# Fitting a minibinder to a methionine-rich surface

How do you cover a greasy patch of protein when charged side chains stand all around it? Our target, a 4Fe-4S ferredoxin-type domain-containing protein from Methanothrix, offers helices rich in methionine, bordered by arginines and loops. A binder has to bury the nonpolar surface without leaving polar groups stranded away from water.

The target sequence: MLKKSASLAAWAMMANMPLRLKAEVAIKMLLAGSDEQKRREIMHGVGERRRLTVPRDKIQWHPSIDQKACKRCKICLNFCPKGVYSEESDGSIAVTHPHECVMLCTGCEGRCPEGAISFPDRRDFYKYIYYV

Our starting minibinder, 74 residues long: SLKEKLHKIIDKIADKIMEKKYKKYKENLEENKNKPPEPPGLSPGEEVELEYAFFAWFVEQVVKILKAIVDKLQ

Structure prediction before any mutation:
Amino acid sequence: MLKKSASLAAWAMMANMPLRLKAEVAIKMLLAGSDEQKRREIMHGVGERRRLTVPRDKIQWHPSIDQKACKRCKICLNFCPKGVYSEESDGSIAVTHPHECVMLCTGCEGRCPEGAISFPDRRDFYKYIYYV
Amino acid sequence: SLKEKLHKIIDKIADKIMEKKYKKYKENLEENKNKPPEPPGLSPGEEVELEYAFFAWFVEQVVKILKAIVDKLQ
Repeated sequence: MLKKSASLAAWAMMANMPLRLKAEVAIKMLLAGSDEQKRREIMHGVGERRRLTVPRDKIQWHPSIDQKACKRCKICLNFCPKGVYSEESDGSIAVTHPHECVMLCTGCEGRCPEGAISFPDRRDFYKYIYYV
Repeated sequence: SLKEKLHKIIDKIADKIMEKKYKKYKENLEENKNKPPEPPGLSPGEEVELEYAFFAWFVEQVVKILKAIVDKLQ
């Protein structure tokens, strides 16, 4: 299964990286070896080079709620620090500020006890990412 | 031939390295995929995926280089 290729997801994340950035990061990772602090710093630096190809409000990255499964427990609303969710007057939970969702974040998905929250496929969104 | 034997050895070593790394990557990804960014930005799950992608890319480059060297031997 794994013997000769990186996964499609792994390659999709690097799709818009210039070769010089790939080589720079690979060399830094080799030199860091097992030093976890240096490895985290290298990955943080890659994240800081990340830019969006269009304004955030043109990108439809946000959760979706299966209202039939949702029990209105408010765990997602209380968890999200970005105010993506709101409680409607009828008690339902809605995604009222979808563009406040952090790009590619899925933190609330696993916290829903009913499994009512889903996200789009991240692989479709790496086209909105480039690196400086 | 010797070249073919060396190619197979290189592939076998690379496959063993990648098999072990992929198993750890999947475990790390499962642990981190639902964590929010802190501070906001690149999520822990994305960091795990990106680290694996760089490692896989690096191994692939090394294999290509080693095979090119082998192909120049008599």

The structures and binding effects here are model predictions, and experiments might show something different.

The binder meets the target mainly through its second helix and the loop before it. Each trial mutates the binder and is compared with the parent, the best design so far.

## The polar edge of the second helix

We begin with aspartate in place of Glu46, which forms a salt bridge with target Arg50 and rests against Leu104. Predicted binding is essentially unchanged, and we keep the parent. The shorter acid pairs with target Arg122 and touches Met13, so one salt bridge may substitute for the other.

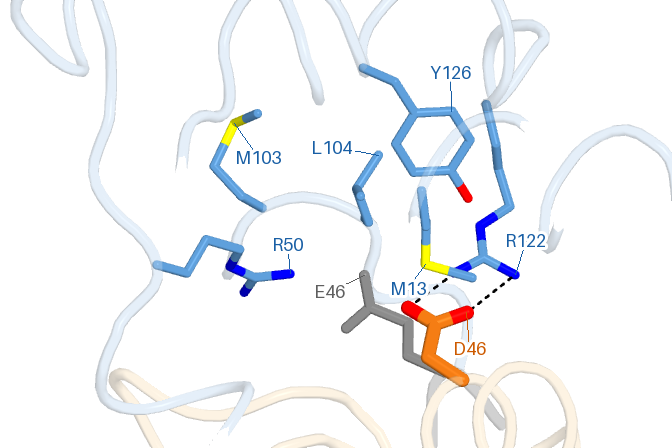
Aspartate in place of Glu46, with the old side chain gray, the new one orange, and target residues including Arg50, Leu104 and Arg122 blue. These views use one predicted model apiece and draw its polar contacts as dashes; the description keeps to bonds found in a majority of the models.

Next comes glutamine in place of Glu51, which lies against target Met29 and Met43 and pairs with Arg39. Predicted affinity increases, making this the parent. Glutamine keeps both methionine contacts and hydrogen-bonds to Arg39. A neutral amide is probably cheaper to bury here than a charge.

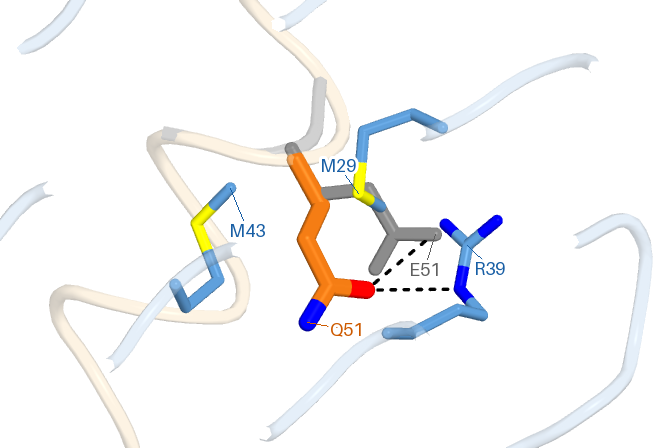
Glutamine in place of Glu51, beside target Met29, Arg39 and Met43.

## The helix's central face and its surroundings

Now consider threonine in place of Phe54, whose ring sits among target Met14, Met17, Lys22, Val25, Met43 and Val46. The modelled interaction holds about steady, and the parent stays. Threonine reaches only Met14 and Val25. Other contacts shift, but they do not clearly explain why losing the ring is tolerated.

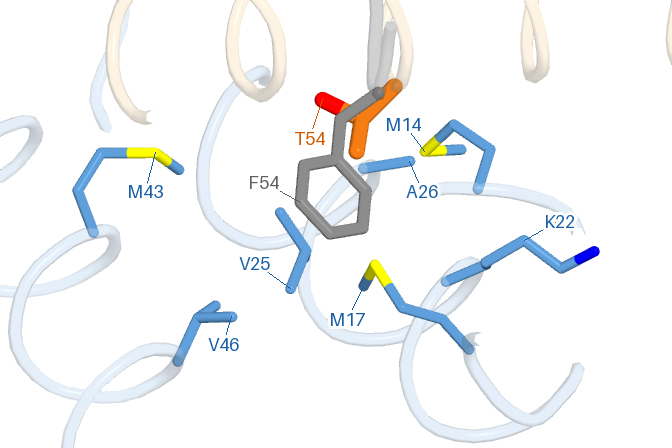
Threonine in place of Phe54, among target Met14, Met17, Val25 and Met43.

This trial combines methionine in place of Lys33, leucine in place of Ala56 and proline in place of Glu60. The lysine grazes target Thr106 and Gly107, while the alanine rests on target Trp11 and the glutamate brushes it. Predicted binding is reduced, so none is kept. Met33 skims Gly107, Leu56 still meets Trp11, and Pro60 has no lasting contact. Proline may disturb the helix, though we cannot separate the mutations.

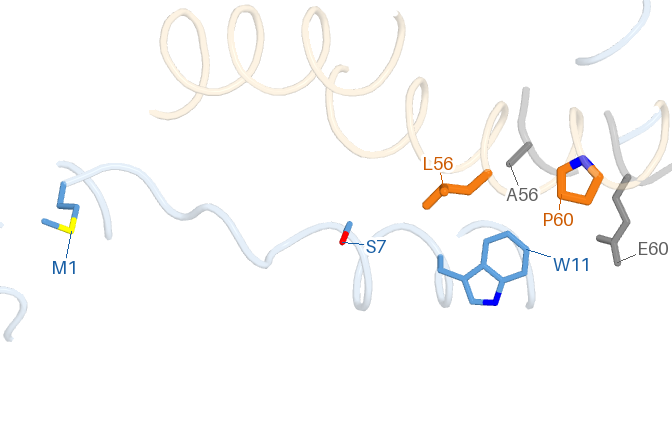
Leucine in place of Ala56 and proline in place of Glu60, near target Ser7 and Trp11.

What about tyrosine in place of Trp57, which spans target Trp11, Met14, Leu19, Lys22, Ala23 and Ala26? The modelled interaction gets weaker, and tryptophan stays. Tyrosine retains only Trp11 and Met14, suggesting that a single ring is too small to cover this patch.

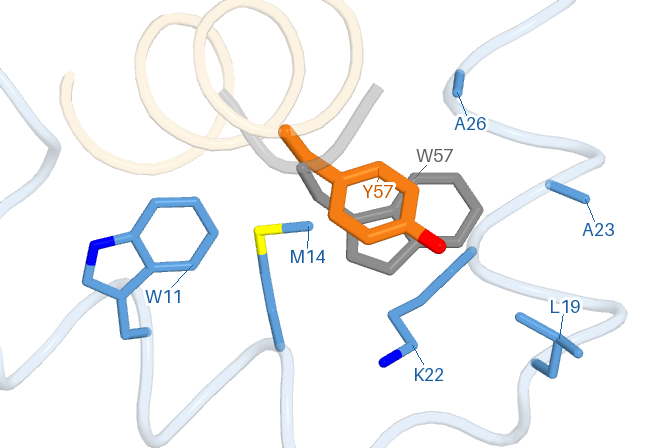
Tyrosine in place of Trp57, with target Trp11, Met14, Leu19 and Ala26.

## The loop prolines

In the binder's loop, we try valine in place of Pro36, which lies against target Phe79 and Pro81. Predicted affinity decreases, so we keep proline. Valine touches only Phe79, binder Pro37 loses target Pro81 and Val102, and binder Asn34 loses its hydrogen bond to target Gly107. Proline's rigidity probably positions its neighbours.

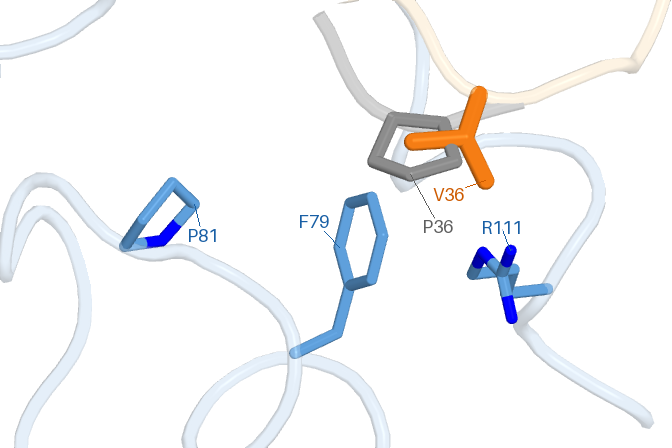
Valine in place of Pro36, beside target Phe79, Pro81 and Arg111.

Further along comes leucine in place of Pro40, which touches target His44 and Glu48. There is little change in predicted binding, and the parent stands. Leucine keeps the His44 contact, so this part of the loop seems less dependent on proline.

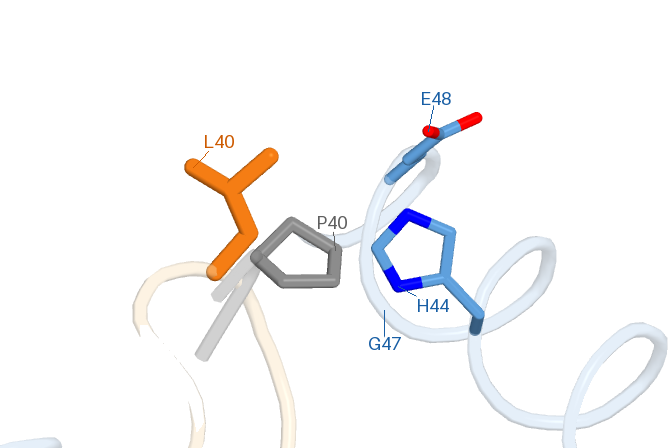
Leucine in place of Pro40, near target His44, Gly47 and Glu48.

## Around the rim

Back on the helix, take glutamine in place of Glu49, the salt-bridge partner of target Arg122. Predicted affinity stays about level, and glutamate remains. Glutamine hydrogen-bonds to the same arginine and touches target Met13, so a neutral polar partner appears sufficient.

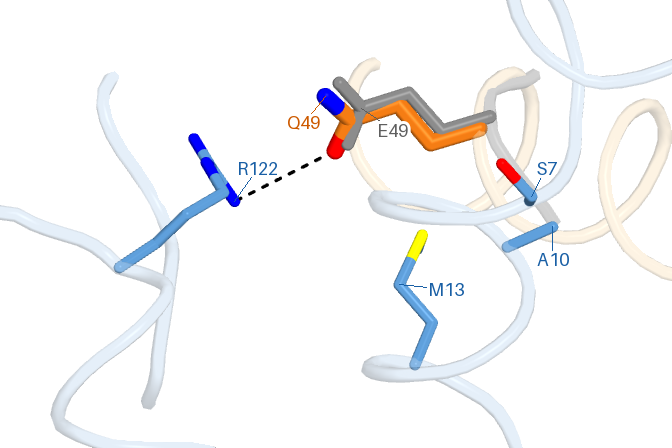
Glutamine in place of Glu49, with target Met13 and Arg122.

Here we combine threonine in place of Asn34, tryptophan in place of Glu47 and valine in place of Phe58. On the target, the asparagine touches Gly110 and hydrogen-bonds to Gly107 and Arg111, the glutamate meets Met43, and the phenylalanine covers Ala26 and Leu30. Together they weaken the modelled interaction and are dropped. Thr34 leans on Arg111 without those hydrogen bonds, Trp47 meets Met43, and Val58 hardly reaches Ala26. Losses in either the loop or the helix could be responsible.

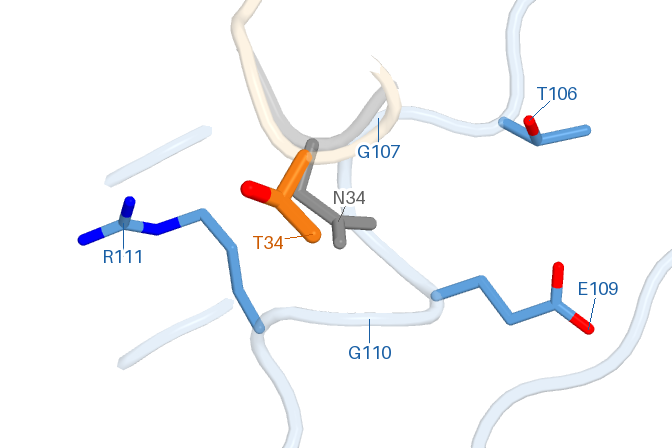
Threonine in place of Asn34, beside target Gly107, Gly110 and Arg111.

Now we put serine in place of Glu47, which rests on target Met43. Predicted binding is improved, and serine joins Gln51 in the parent. It only brushes Met43, while binder Leu50 gains that contact. Leu50 does so in some weaker variants too, so the likelier benefit is removing a charge from beside the methionine.

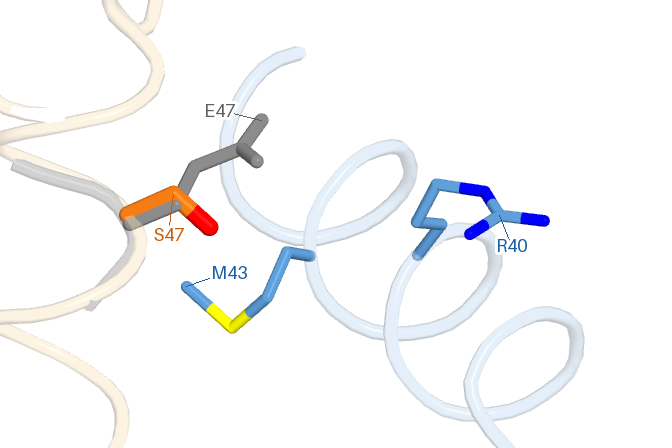
Serine in place of Glu47, near target Arg40 and Met43.

## The methionine patch

We return to the centre with tyrosine in place of Phe54, still surrounded by target Met14, Met17, Lys22, Val25, Met43 and Val46. Predicted affinity decreases, and the parent is retained. Tyrosine keeps all these neighbours except Lys22. Its hydroxyl may be awkward to accommodate at the tip of so long a side chain.

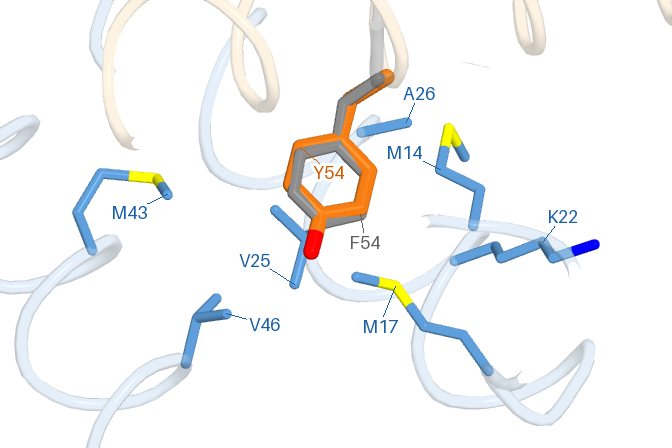
Tyrosine in place of Phe54, among target Met14, Met17, Lys22 and Met43.

In the same pocket, we try methionine in place of Phe54. The modelled interaction gets weaker, so phenylalanine stays. Methionine holds target Met14, Met17, Lys22 and Val25 but loses Met43 and Val46. Remember, though, that threonine loses more at no evident cost in an earlier parent, so contacts alone do not explain this ranking.

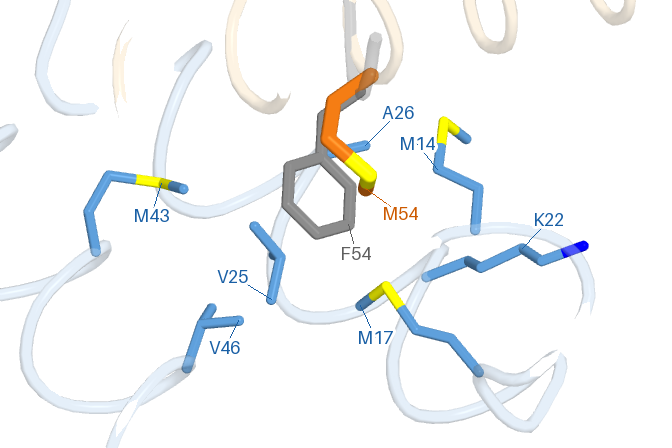
Methionine in place of Phe54, with target Met14, Val25, Met43 and Val46.

One helical turn away, consider isoleucine in place of Leu50, which touches target Met13 and Met43. Predicted binding is reduced, and we keep leucine. Isoleucine meets both methionines, but binder Phe54 loses target Met43 and Val46. Branching closer to the backbone may upset the packing next door.

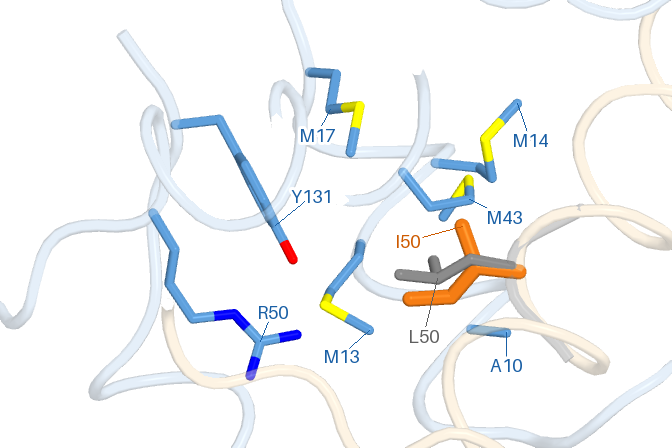
Isoleucine in place of Leu50, near target Met13, Met17 and Met43.

## The periphery

Out in the loop, we put isoleucine in place of Lys33, which skims target Thr106 and Gly107. Predicted affinity is about the same, leaving the parent as it is. Isoleucine makes equally glancing contact, probably too little to matter.

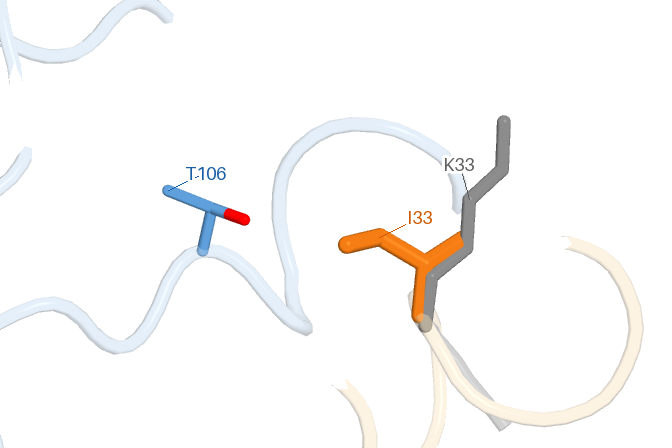
Isoleucine in place of Lys33, beside target Thr106.

Then comes asparagine in place of Glu60, which in this parent rests against target Trp11. The modelled interaction hardly changes, and the mutation is not kept. Asparagine preserves the contact, which apparently needs no negative charge.

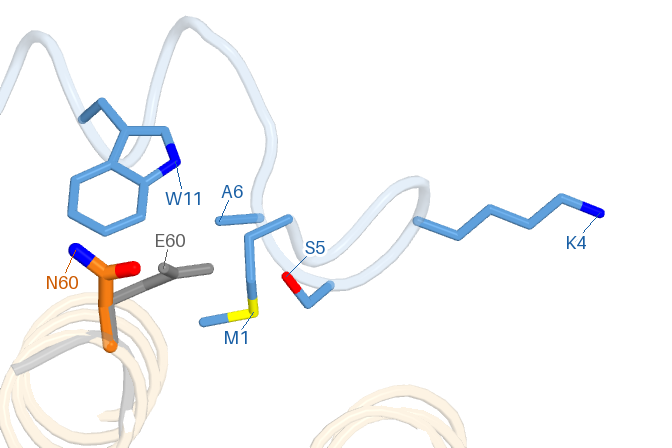
Asparagine in place of Glu60, near target Lys4 and Trp11.

What happens with tyrosine in place of Phe55, a neighbour of target Leu30? Predicted affinity decreases, so phenylalanine remains. Tyrosine still touches Leu30, while target Met43 trades binder Leu50 for Ser47. The hydroxyl may suit this nonpolar contact poorly, but the cause is unclear.

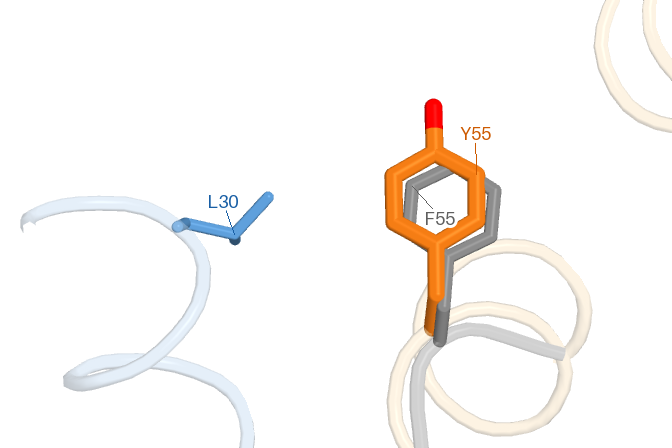
Tyrosine in place of Phe55, against target Leu30.

## From the loop into the second helix

This trial brings glycine in place of Pro40, lysine in place of Gly45 and valine in place of Glu46. The proline touches target His44, Gly47 and Glu48, the original glycine has no steady partner, and the glutamate pairs with target Arg50 and meets Leu104. The modelled interaction gets stronger, and all three enter the parent.

Binder Gly40 makes no lasting contact, Lys45 hydrogen-bonds to target Thr106 despite the nearby positive Arg122, and the new valine rests on Leu104. Binder Leu42 also gains target Arg50, and binder Leu50 gains target Met17. The junction may settle into a closer fit, but no single mutation can take the credit.

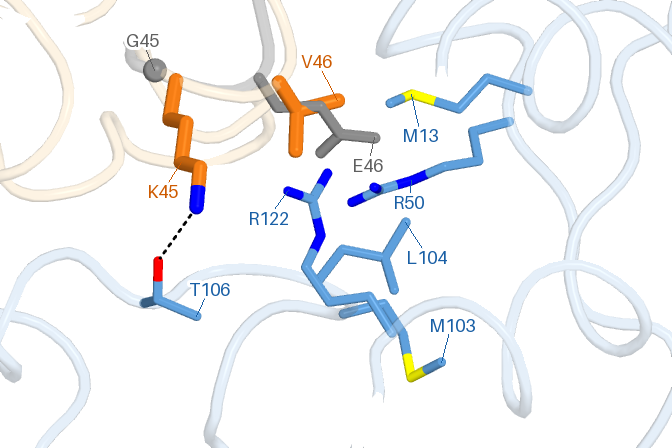
Valine in place of Glu46 and lysine in place of Gly45, with target Arg50, Leu104, Thr106 and Arg122.

Next we combine aspartate in place of Asn34, glutamate in place of Phe54 and leucine in place of Trp57. The asparagine hydrogen-bonds to target Gly107 and Arg111, while the two aromatic residues cover the surface around target Trp11, Met14 and Met43. Predicted binding is greatly reduced, and the parent stays. With no reliable placement of the binder, we cannot read new contacts. Putting a charge in the nonpolar patch while shrinking its neighbour is a plausible cause, though the loop mutation may contribute.

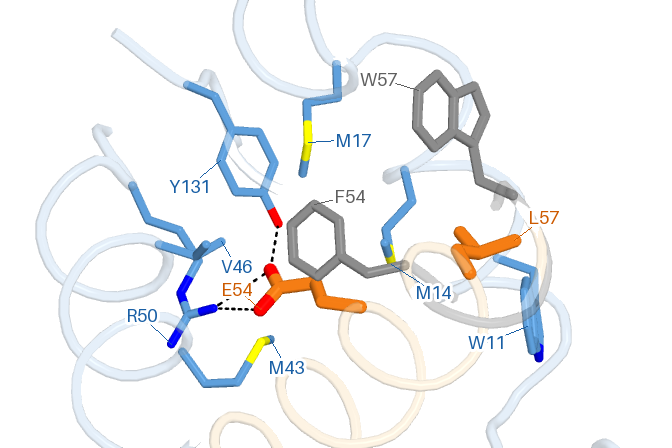
Glutamate in place of Phe54 and leucine in place of Trp57, with target Trp11, Met14, Met17 and Met43.

Now take valine in place of Glu49, which touches target Met13 and forms a salt bridge with Arg122. Predicted affinity decreases sharply, so glutamate is retained. How this variant would sit on the target is uncertain. Since glutamine is tolerated in an earlier parent, the trouble may be losing a polar partner for Arg122, along with valine's low preference for helices.

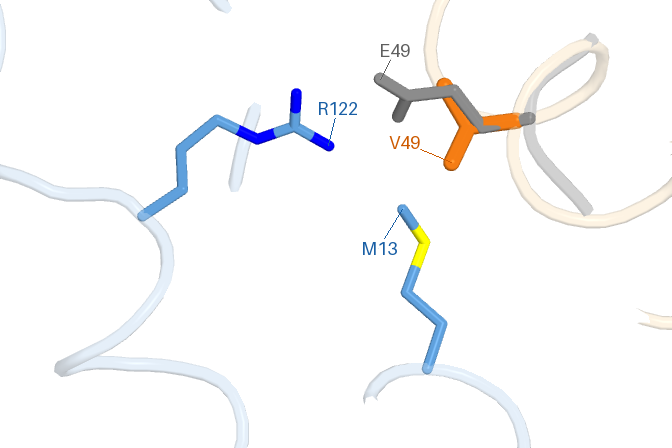
Valine in place of Glu49, laid onto the parent's pose beside target Met13 and Arg122.

## The interface as a whole

The best design carries glycine in place of Pro40, lysine in place of Gly45, valine in place of Glu46, serine in place of Glu47 and glutamine in place of Glu51. Its predicted binding is far stronger than the starting design's, and its interface is modelled with confidence.

Its sequence: SLKEKLHKIIDKIADKIMEKKYKKYKENLEENKNKPPEPGGLSPKVSVELQYAFFAWFVEQVVKILKAIVDKLQ

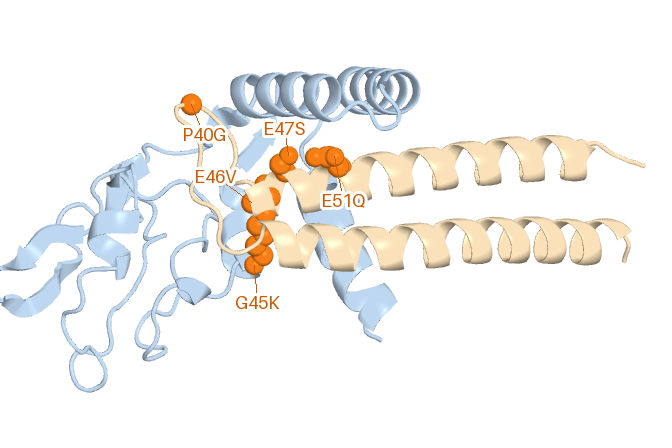
The whole final complex, with the target pale blue, the binder pale orange, and side chains that differ from the start as orange spheres.

So what does this target want? The predictions favor a nonpolar helical face on the binder, with a broad tryptophan at 57, leucine at 50 and phenylalanines at 54, 55 and probably 58. Position 54 follows no simple size rule, since threonine is tolerated while tyrosine and methionine fare worse. In the loop, Pro36 appears to hold Asn34 and Pro37 against the target.

At the rim, the predictions favor glutamate or glutamine at 49 to meet target Arg122, and uncharged residues beside target Met43, namely glutamine at 51 and serine at 47. Binder Gly40, Lys45 and Val46 are favored as a set. The predictions argue against shrinking Trp57, replacing Pro36 or Glu49 with valine, putting isoleucine at 50, adding hydroxyls to the rings at 54 and 55, and leaving acids against target Met43.